# Designing a minibinder against an Aliagarivorans nuclear transport factor 2 family protein

Target sequence: MIPLIETLEERLRLAMLYSDTTELSELLADDLVFTNHLGQRMDKLQELDFHRERLFLFHNIELEAMQISPIQQAAVVVVTAQISGMFDGEQANGRFGFSRVWVERNGRWQVLVAHSSLITE

Starting binder: RRRKIRTVFRYIRKARRSDGSFDEDAFLRSLEKKFGKKFAARFADLIKLIRSRFPDVSDKMFFFLLSFDTMFVLFND

This is the structural model for those sequences.
Amino acid sequence: MIPLIETLEERLRLAMLYSDTTELSELLADDLVFTNHLGQRMDKLQELDFHRERLFLFHNIELEAMQISPIQQAAVVVVTAQISGMFDGEQANGRFGFSRVWVERNGRWQVLVAHSSLITE
Amino acid sequence: RRRKIRTVFRYIRKARRSDGSFDEDAFLRSLEKKFGKKFAARFADLIKLIRSRFPDVSDKMFFFLLSFDTMFVLFND
Repeated sequence: MIPLIETLEERLRLAMLYSDTTELSELLADDLVFTNHLGQRMDKLQELDFHRERLFLFHNIELEAMQISPIQQAAVVVVTAQISGMFDGEQANGRFGFSRVWVERNGRWQVLVAHSSLITE
Repeated sequence: RRRKIRTVFRYIRKARRSDGSFDEDAFLRSLEKKFGKKFAARFADLIKLIRSRFPDVSDKMFFFLLSFDTMFVLFND
């Protein structure tokens, strides 16, 4: 299971990096709950809209310190992401901690729950 | 929707002072003039939340957070 989840995490990283909304739609559950660093809740459509509008152009997403805990038809991932890119021409960089729950339903693995926090330095 | 988003980001850029700090009053006045009081109040609330959660971040990080979190406000309608 761990190599499968690592592959799923790499697919997600690339989909985010290139704002590939088709791939994101495959990887995100229709009932996704994402809670951001301000405690705001977002659903799948809001996440897709963020990427569809392309107001943040990703340059790099580096994942580090990944911990994967498989639980039958689910896996918990805790990972640190170094993110860099541009908002409307302005360079922006940040470090984020992510917790994600991947679930397998009907032969598909998708992110059901995600939470991010800002890592200040 | 895209035009509103681009206008909001333009106002964020215009509110950057020469020392790098954010002119919140100028930003909120621009929003109120263009989109009304209720719309501007949503951003006043957002700025307050960012400042309360991350009071010690640099101006550069503040602009990153404001820019990133602006999208959540605009897409929550």

Every structure and outcome here comes from computer prediction, and none from laboratory measurement.

Round 1. Binder Leu49, in helix 3, rests against the target's loop residue Leu38, and the swap is Leu49 to Arg. Predicted affinity rises, so this design replaces the starting binder as the reference, the best so far. Arg49 hydrogen-bonds to the Leu38 backbone, while binder Arg53 loses its own bond there. Arginine's long reach and hydrogen-bond donors may suit this loop, although neighbouring contacts also shift.

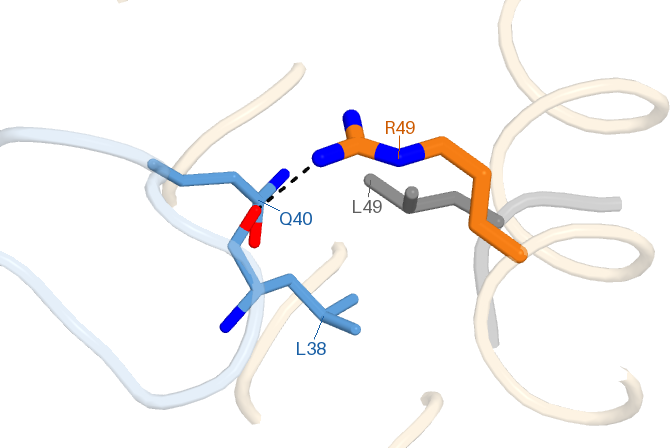
Leu49 to Arg near target Leu38 and Gln40, with the old side chain gray, the new one orange and target residues blue. Dashes in these pictures mark polar contacts in a single prediction; the text counts only contacts that most of the models share.

Round 2. The swap is Arg16 to Tyr, at a binder loop residue that forms a salt bridge with target Glu90. Predicted affinity holds about level, and the reference stays. Tyr16 finds no lasting partner, but binder Phe63 now meets target Phe87. The bridge seems dispensable, or else packing gained elsewhere makes up for it.

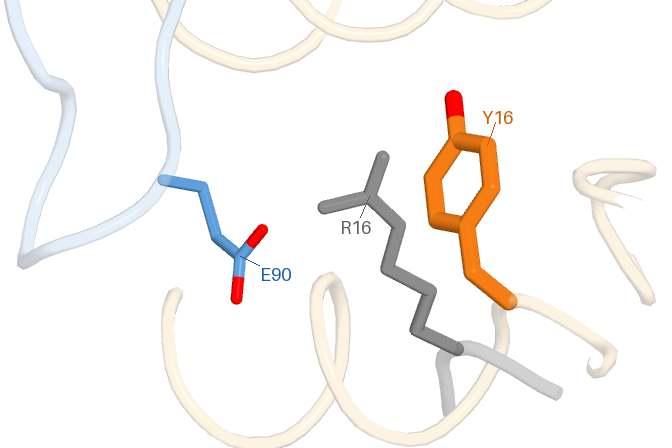
Arg16 to Tyr, with target Glu90.

Round 3. Two binder swaps come together, Arg49 to Glu and Phe64 to Ser. Arg49 bonds to the target's Leu38 backbone, and Phe64, in helix 4, lies against target Phe56, Phe87, Ala92 and Phe96. There is little change in predicted affinity, and neither swap is kept. Glu49 only grazes Leu38, while Ser64 touches target Ala92 and hydrogen-bonds to the target's Asn93 backbone. That bond may offset some lost packing, but the two effects cannot be separated.

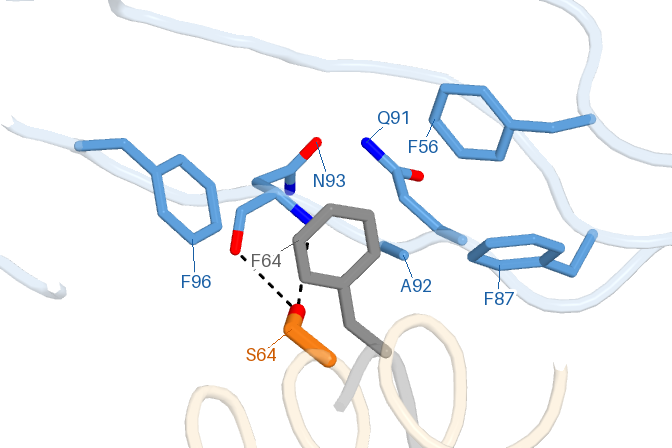
Phe64 to Ser, with target Phe56, Phe87, Ala92, Asn93 and Phe96.

Round 4. Binder Ile50, in helix 3, only brushes target Leu38, and the swap is Ile50 to Ala. Predicted affinity falls sharply, and the swap is discarded. The binder can no longer be placed reliably on the target. So faint a contact does not explain this, but isoleucine's bulk may support the binder's own fold.

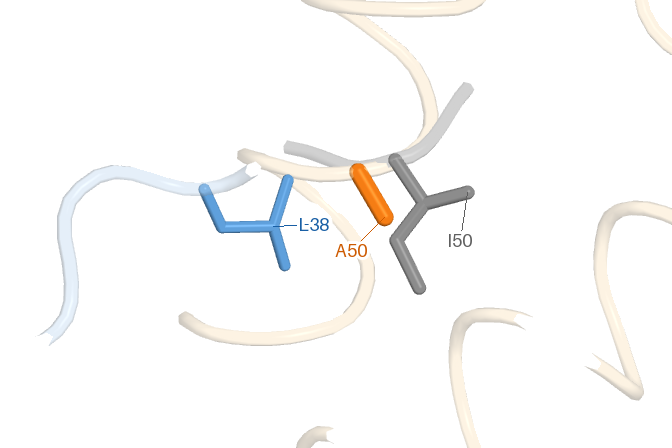
Ile50 to Ala, with target Leu38.

Round 5. Next is Val73 to His, at a position in the binder's helix 4 that hardly reaches target Gln40. The result is a fall in predicted affinity, so valine stays. His73 makes no persistent target contact, and binder Phe72 loses touch with target Arg41. The larger, more polar ring may unsettle its neighbours while adding nothing itself.

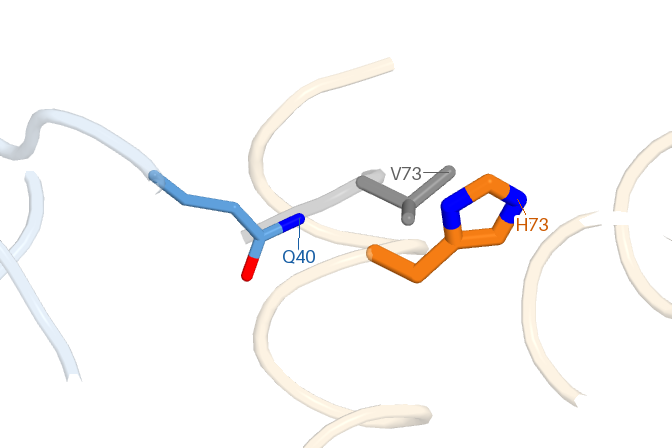
Val73 to His, with target Gln40.

Round 6. This round pairs Arg49 to Trp with Arg53 to Ser in the binder's helix 3. Arg49 bonds to the backbone of target Leu38, and Arg53 leans on that same residue. Predicted affinity falls steeply, and both arginines are retained. No dependable binding arrangement emerges. Tryptophan may crowd the loop, or serine may be too short to support it; neither is tested alone.

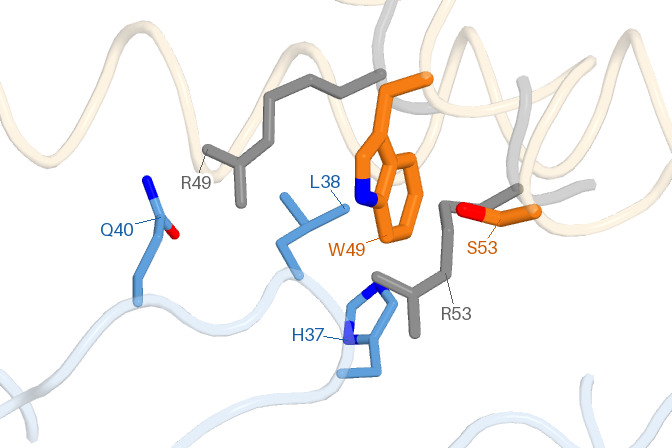
Arg49 to Trp and Arg53 to Ser, with target His37, Leu38 and Gln40.

Round 7. Binder Phe68, in helix 4, sits against target Phe50 and Phe87, and the swap is Phe68 to Leu. Predicted affinity rises, and the reference now carries Arg49 and Leu68. Leucine keeps both partners and adds target Phe96, while binder Met71 gains contact with target Glu53. A smaller, branched hydrophobic side chain probably fits among these rings more easily than another flat ring does.

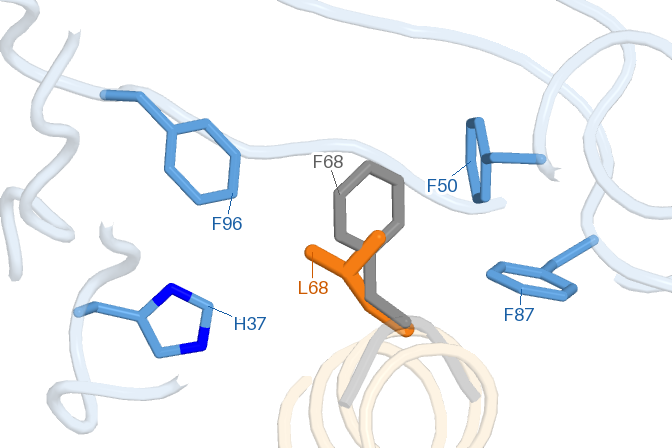
Phe68 to Leu, with target His37, Phe50, Phe87 and Phe96.

Round 8. The swap is Ser67 to Ala, where the binder's helix 4 touches target Phe87. Predicted affinity falls, leaving the reference unchanged. Ala67 keeps that contact and adds target Phe56, but binder Phe64 loses target Phe87, binder Met61 loses target Leu118, and the bridge to target Glu90 opens. Removing the hydroxyl may shift the helix enough to outweigh the local gain.

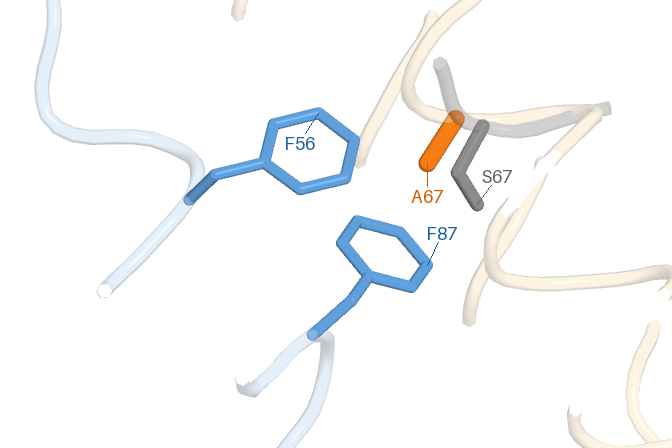
Ser67 to Ala, with target Phe56 and Phe87.

Round 9. Binder Arg13, in helix 1, forms a salt bridge with the target's loop residue Asp88, and the swap is Arg13 to Ala. A large fall in predicted affinity follows, so arginine stays. Ala13 touches Asp88 but cannot pair with its charge. Binder Arg16 also loses target Glu90, and binder Phe64 and Leu68 both leave target Phe87. The Arg13 bridge probably helps position the binder over this whole region.

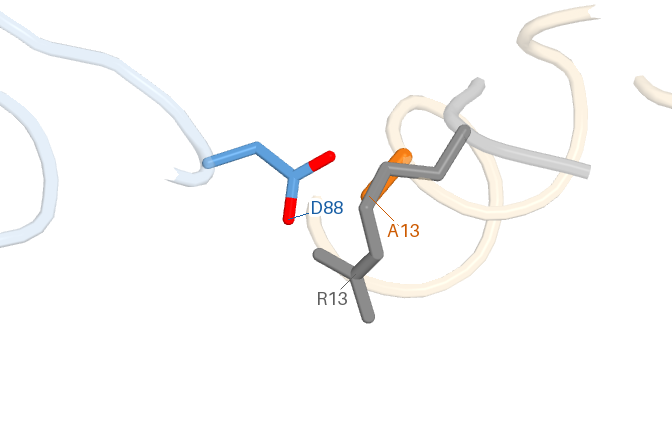
Arg13 to Ala, with target Asp88.

Round 10. The binder's helix 4 takes Asp69 to Ala and Val73 to Leu. Asp69 hydrogen-bonds to target Asn36 and His37, touches target Leu38, and bonds through its backbone to target Gln40, which Val73 merely skims. Predicted affinity falls a long way, and the pair is dropped. The binder's position becomes uncertain. Losing aspartate's hydrogen bonds is a plausible cause, though this round cannot separate the swaps.

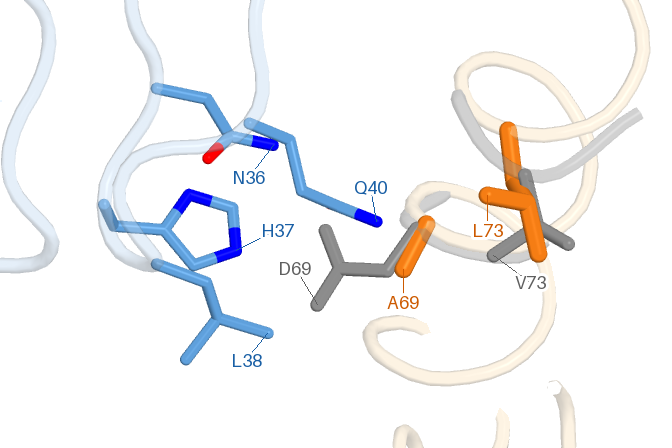
Asp69 to Ala and Val73 to Leu in superimposed designs, with target Asn36, His37, Leu38 and Gln40.

Round 11. The swap is Met61 to Leu, where the binder's helix 4 meets Leu118 on a target strand. Predicted affinity falls heavily, and methionine remains. Leu61 still touches Leu118, but binder Phe64 and Leu68 lose target Phe87, and binder Arg1 loses its salt bridge with target Asp49. Methionine's flexible, unbranched chain may let the helix settle in a way leucine does not.

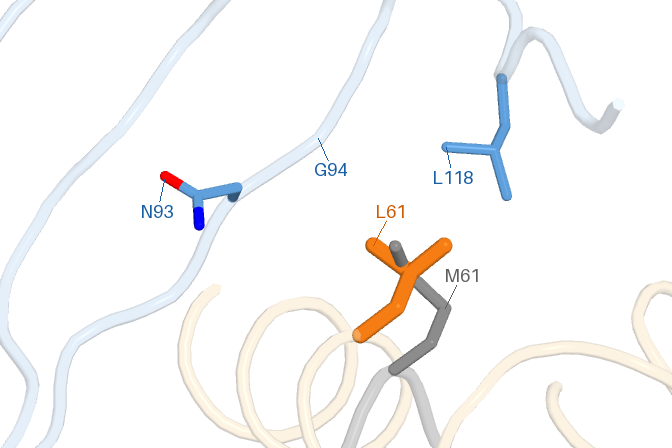
Met61 to Leu, with target Asn93, Gly94 and Leu118.

Round 12. Phe72 to Ala and Phe75 to Leu come together, late in the binder's helix 4. Phe72 contacts target Phe34, Asn36, Gln40, Arg41 and Met42, while Phe75 contacts target Met42, Gln46, Asp49 and Phe50. Predicted affinity rises strongly, and both swaps join the reference. Ala72 touches only Gln40. Leu75 loses Met42 but keeps the other partners, including a backbone hydrogen bond to Gln46, and binder Leu68 now reaches target His37. Less bulk may let the helix seat better, although the credit belongs to the pair.

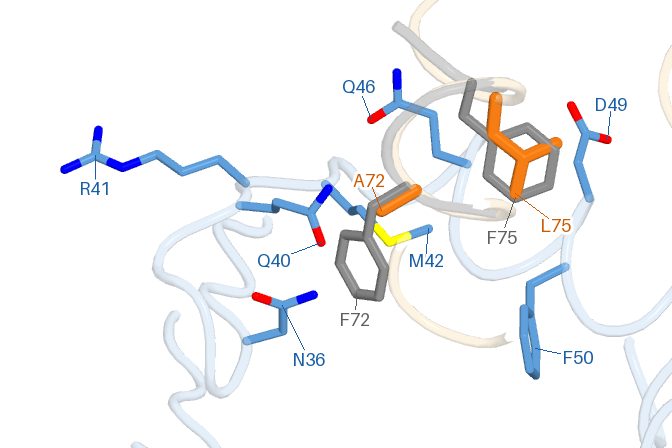
Phe72 to Ala and Phe75 to Leu, with target Asn36, Gln40, Arg41, Met42, Gln46, Asp49 and Phe50.

Round 13. The binder swaps are Asp69 to Ala and Asn76 to Arg. Asp69 hydrogen-bonds to target His37 and Gln40, and Asn76, at the end of helix 4, to target Gln46 and the target's Arg41 backbone. Predicted affinity falls far below that of the reference, which stands. The binder docks differently, with Ala69 against target Phe87 and Arg76 in a salt bridge with target Glu90. The lost polar contacts likely helped fix its orientation.

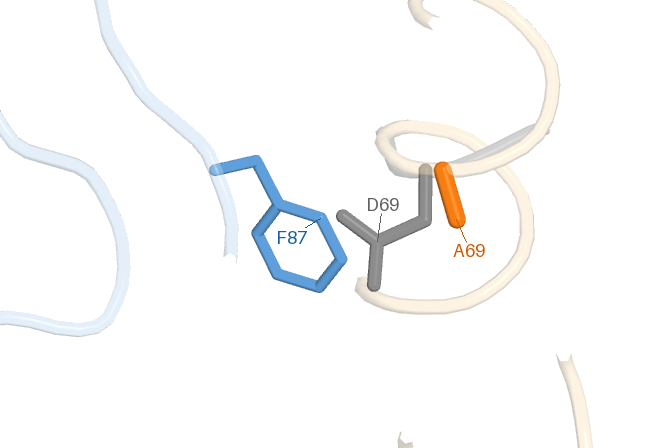
Asp69 to Ala in superimposed designs, with target Phe87.

Round 14. Binder Met71, in helix 4, lies against target Phe50, Glu53 and Phe87, and the swap is Met71 to Ile. The fall in predicted affinity is large, and the swap is set aside. Ile71 exchanges Glu53 for target Leu55, while the binder's helix 1 loses packing against target Glu53, Leu55 and Asp88. Isoleucine branches close to the backbone and may disturb how the two helices sit together.

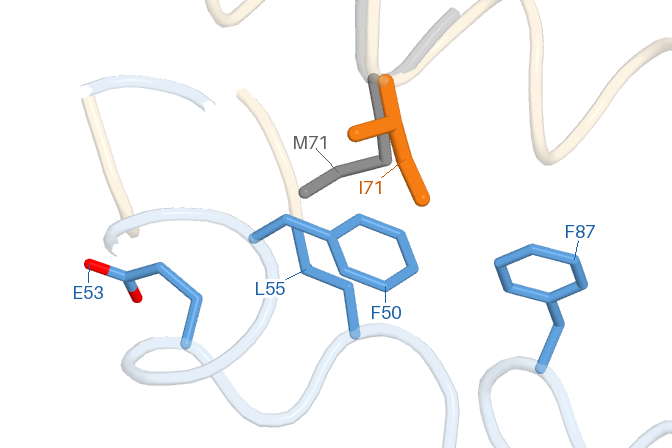
Met71 to Ile, with target Phe50, Glu53, Leu55 and Phe87.

Round 15. Asp69 to Ala is now made alone, at the binder residue that contacts target His37, Leu38 and Gln40. Predicted affinity falls sharply, so aspartate stays. The binder again adopts a different placement, with Ala69 on target Phe87. This swap therefore suffices for losses like those in rounds 10 and 13, probably because alanine cannot hydrogen-bond to His37 through its side chain.

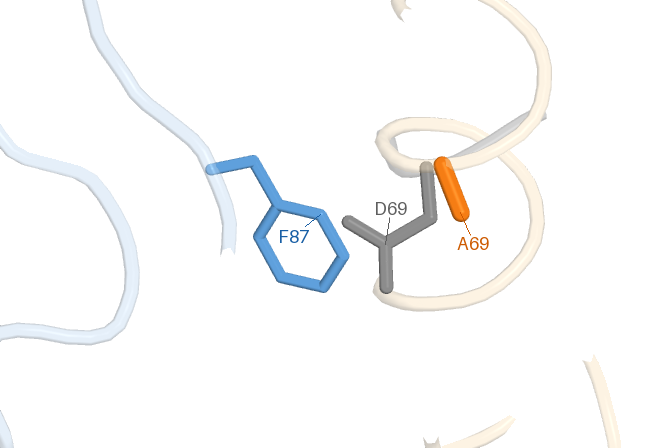
Asp69 to Ala alone in superimposed designs, with target Phe87.

Round 16. Met71 to Ile is combined with Val73 to Leu. Binder Met71 touches target Phe50, Glu53 and Phe87, and binder Val73 grazes target Gln40. Predicted affinity falls, and neither swap is carried forward. Ile71 again trades Glu53 for target Leu55, and binder Arg2 loses its salt bridge with Glu53. The fall is milder than in round 14, but Leu73 still scarcely meets Gln40, so its contacts do not explain the difference.

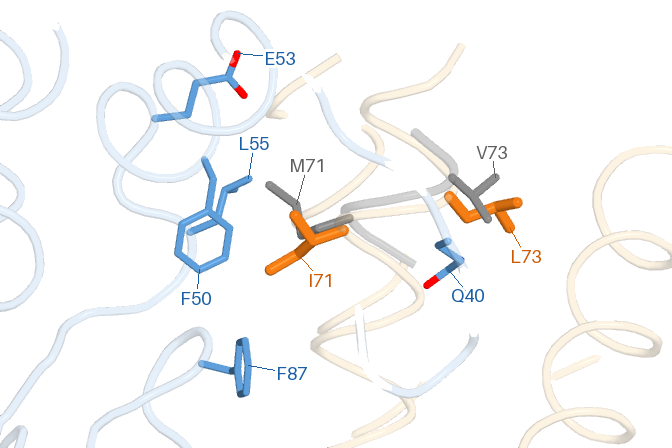
Met71 to Ile and Val73 to Leu, with target Gln40, Phe50, Glu53, Leu55 and Phe87.

The best design overall comes from round 12 and carries Leu49 to Arg, Phe68 to Leu, Phe72 to Ala and Phe75 to Leu. Its interface is modelled with confidence, and its predicted affinity is far above that of the starting binder.

Final binder: RRRKIRTVFRYIRKARRSDGSFDEDAFLRSLEKKFGKKFAARFADLIKRIRSRFPDVSDKMFFFLLSLDTMAVLLND

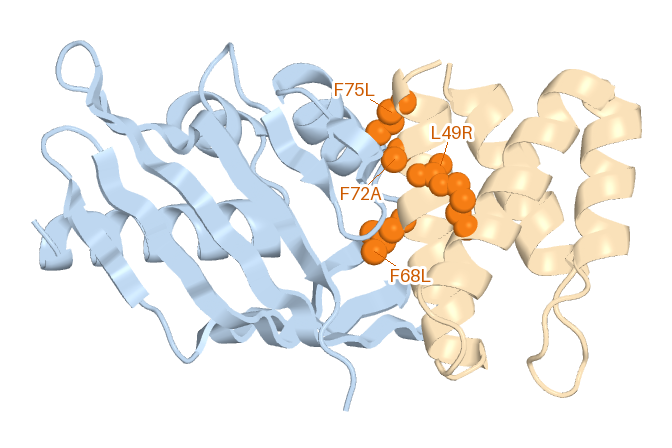
The whole final complex, with the target pale blue, the binder pale orange and side chains that differ from the start as orange spheres.

The predictions favor a binder whose helix 4 covers target Phe50, Phe87, Phe96 and Leu118 with hydrophobic side chains of moderate size. On the binder, that means leucine at 68, alanine at 72 together with leucine at 75, and flexible methionines at 61 and 71. Polar anchors appear to hold this surface in place, above all binder Asp69 at target His37 and binder Arg13 at target Asp88. Arginine is preferred to leucine at binder position 49, beside target Leu38, while binder Arg16 seems more replaceable.

The predictions argue against restoring the large rings at binder positions 68, 72 and 75, putting branched side chains in place of the methionines, placing histidine at 73, or trimming Arg13, Ile50, Ser67 or Asp69 to alanine. Above all, they favor fit over contact area: a ring with many target partners can be worth shrinking, while a residue that scarcely touches the target can be worth keeping.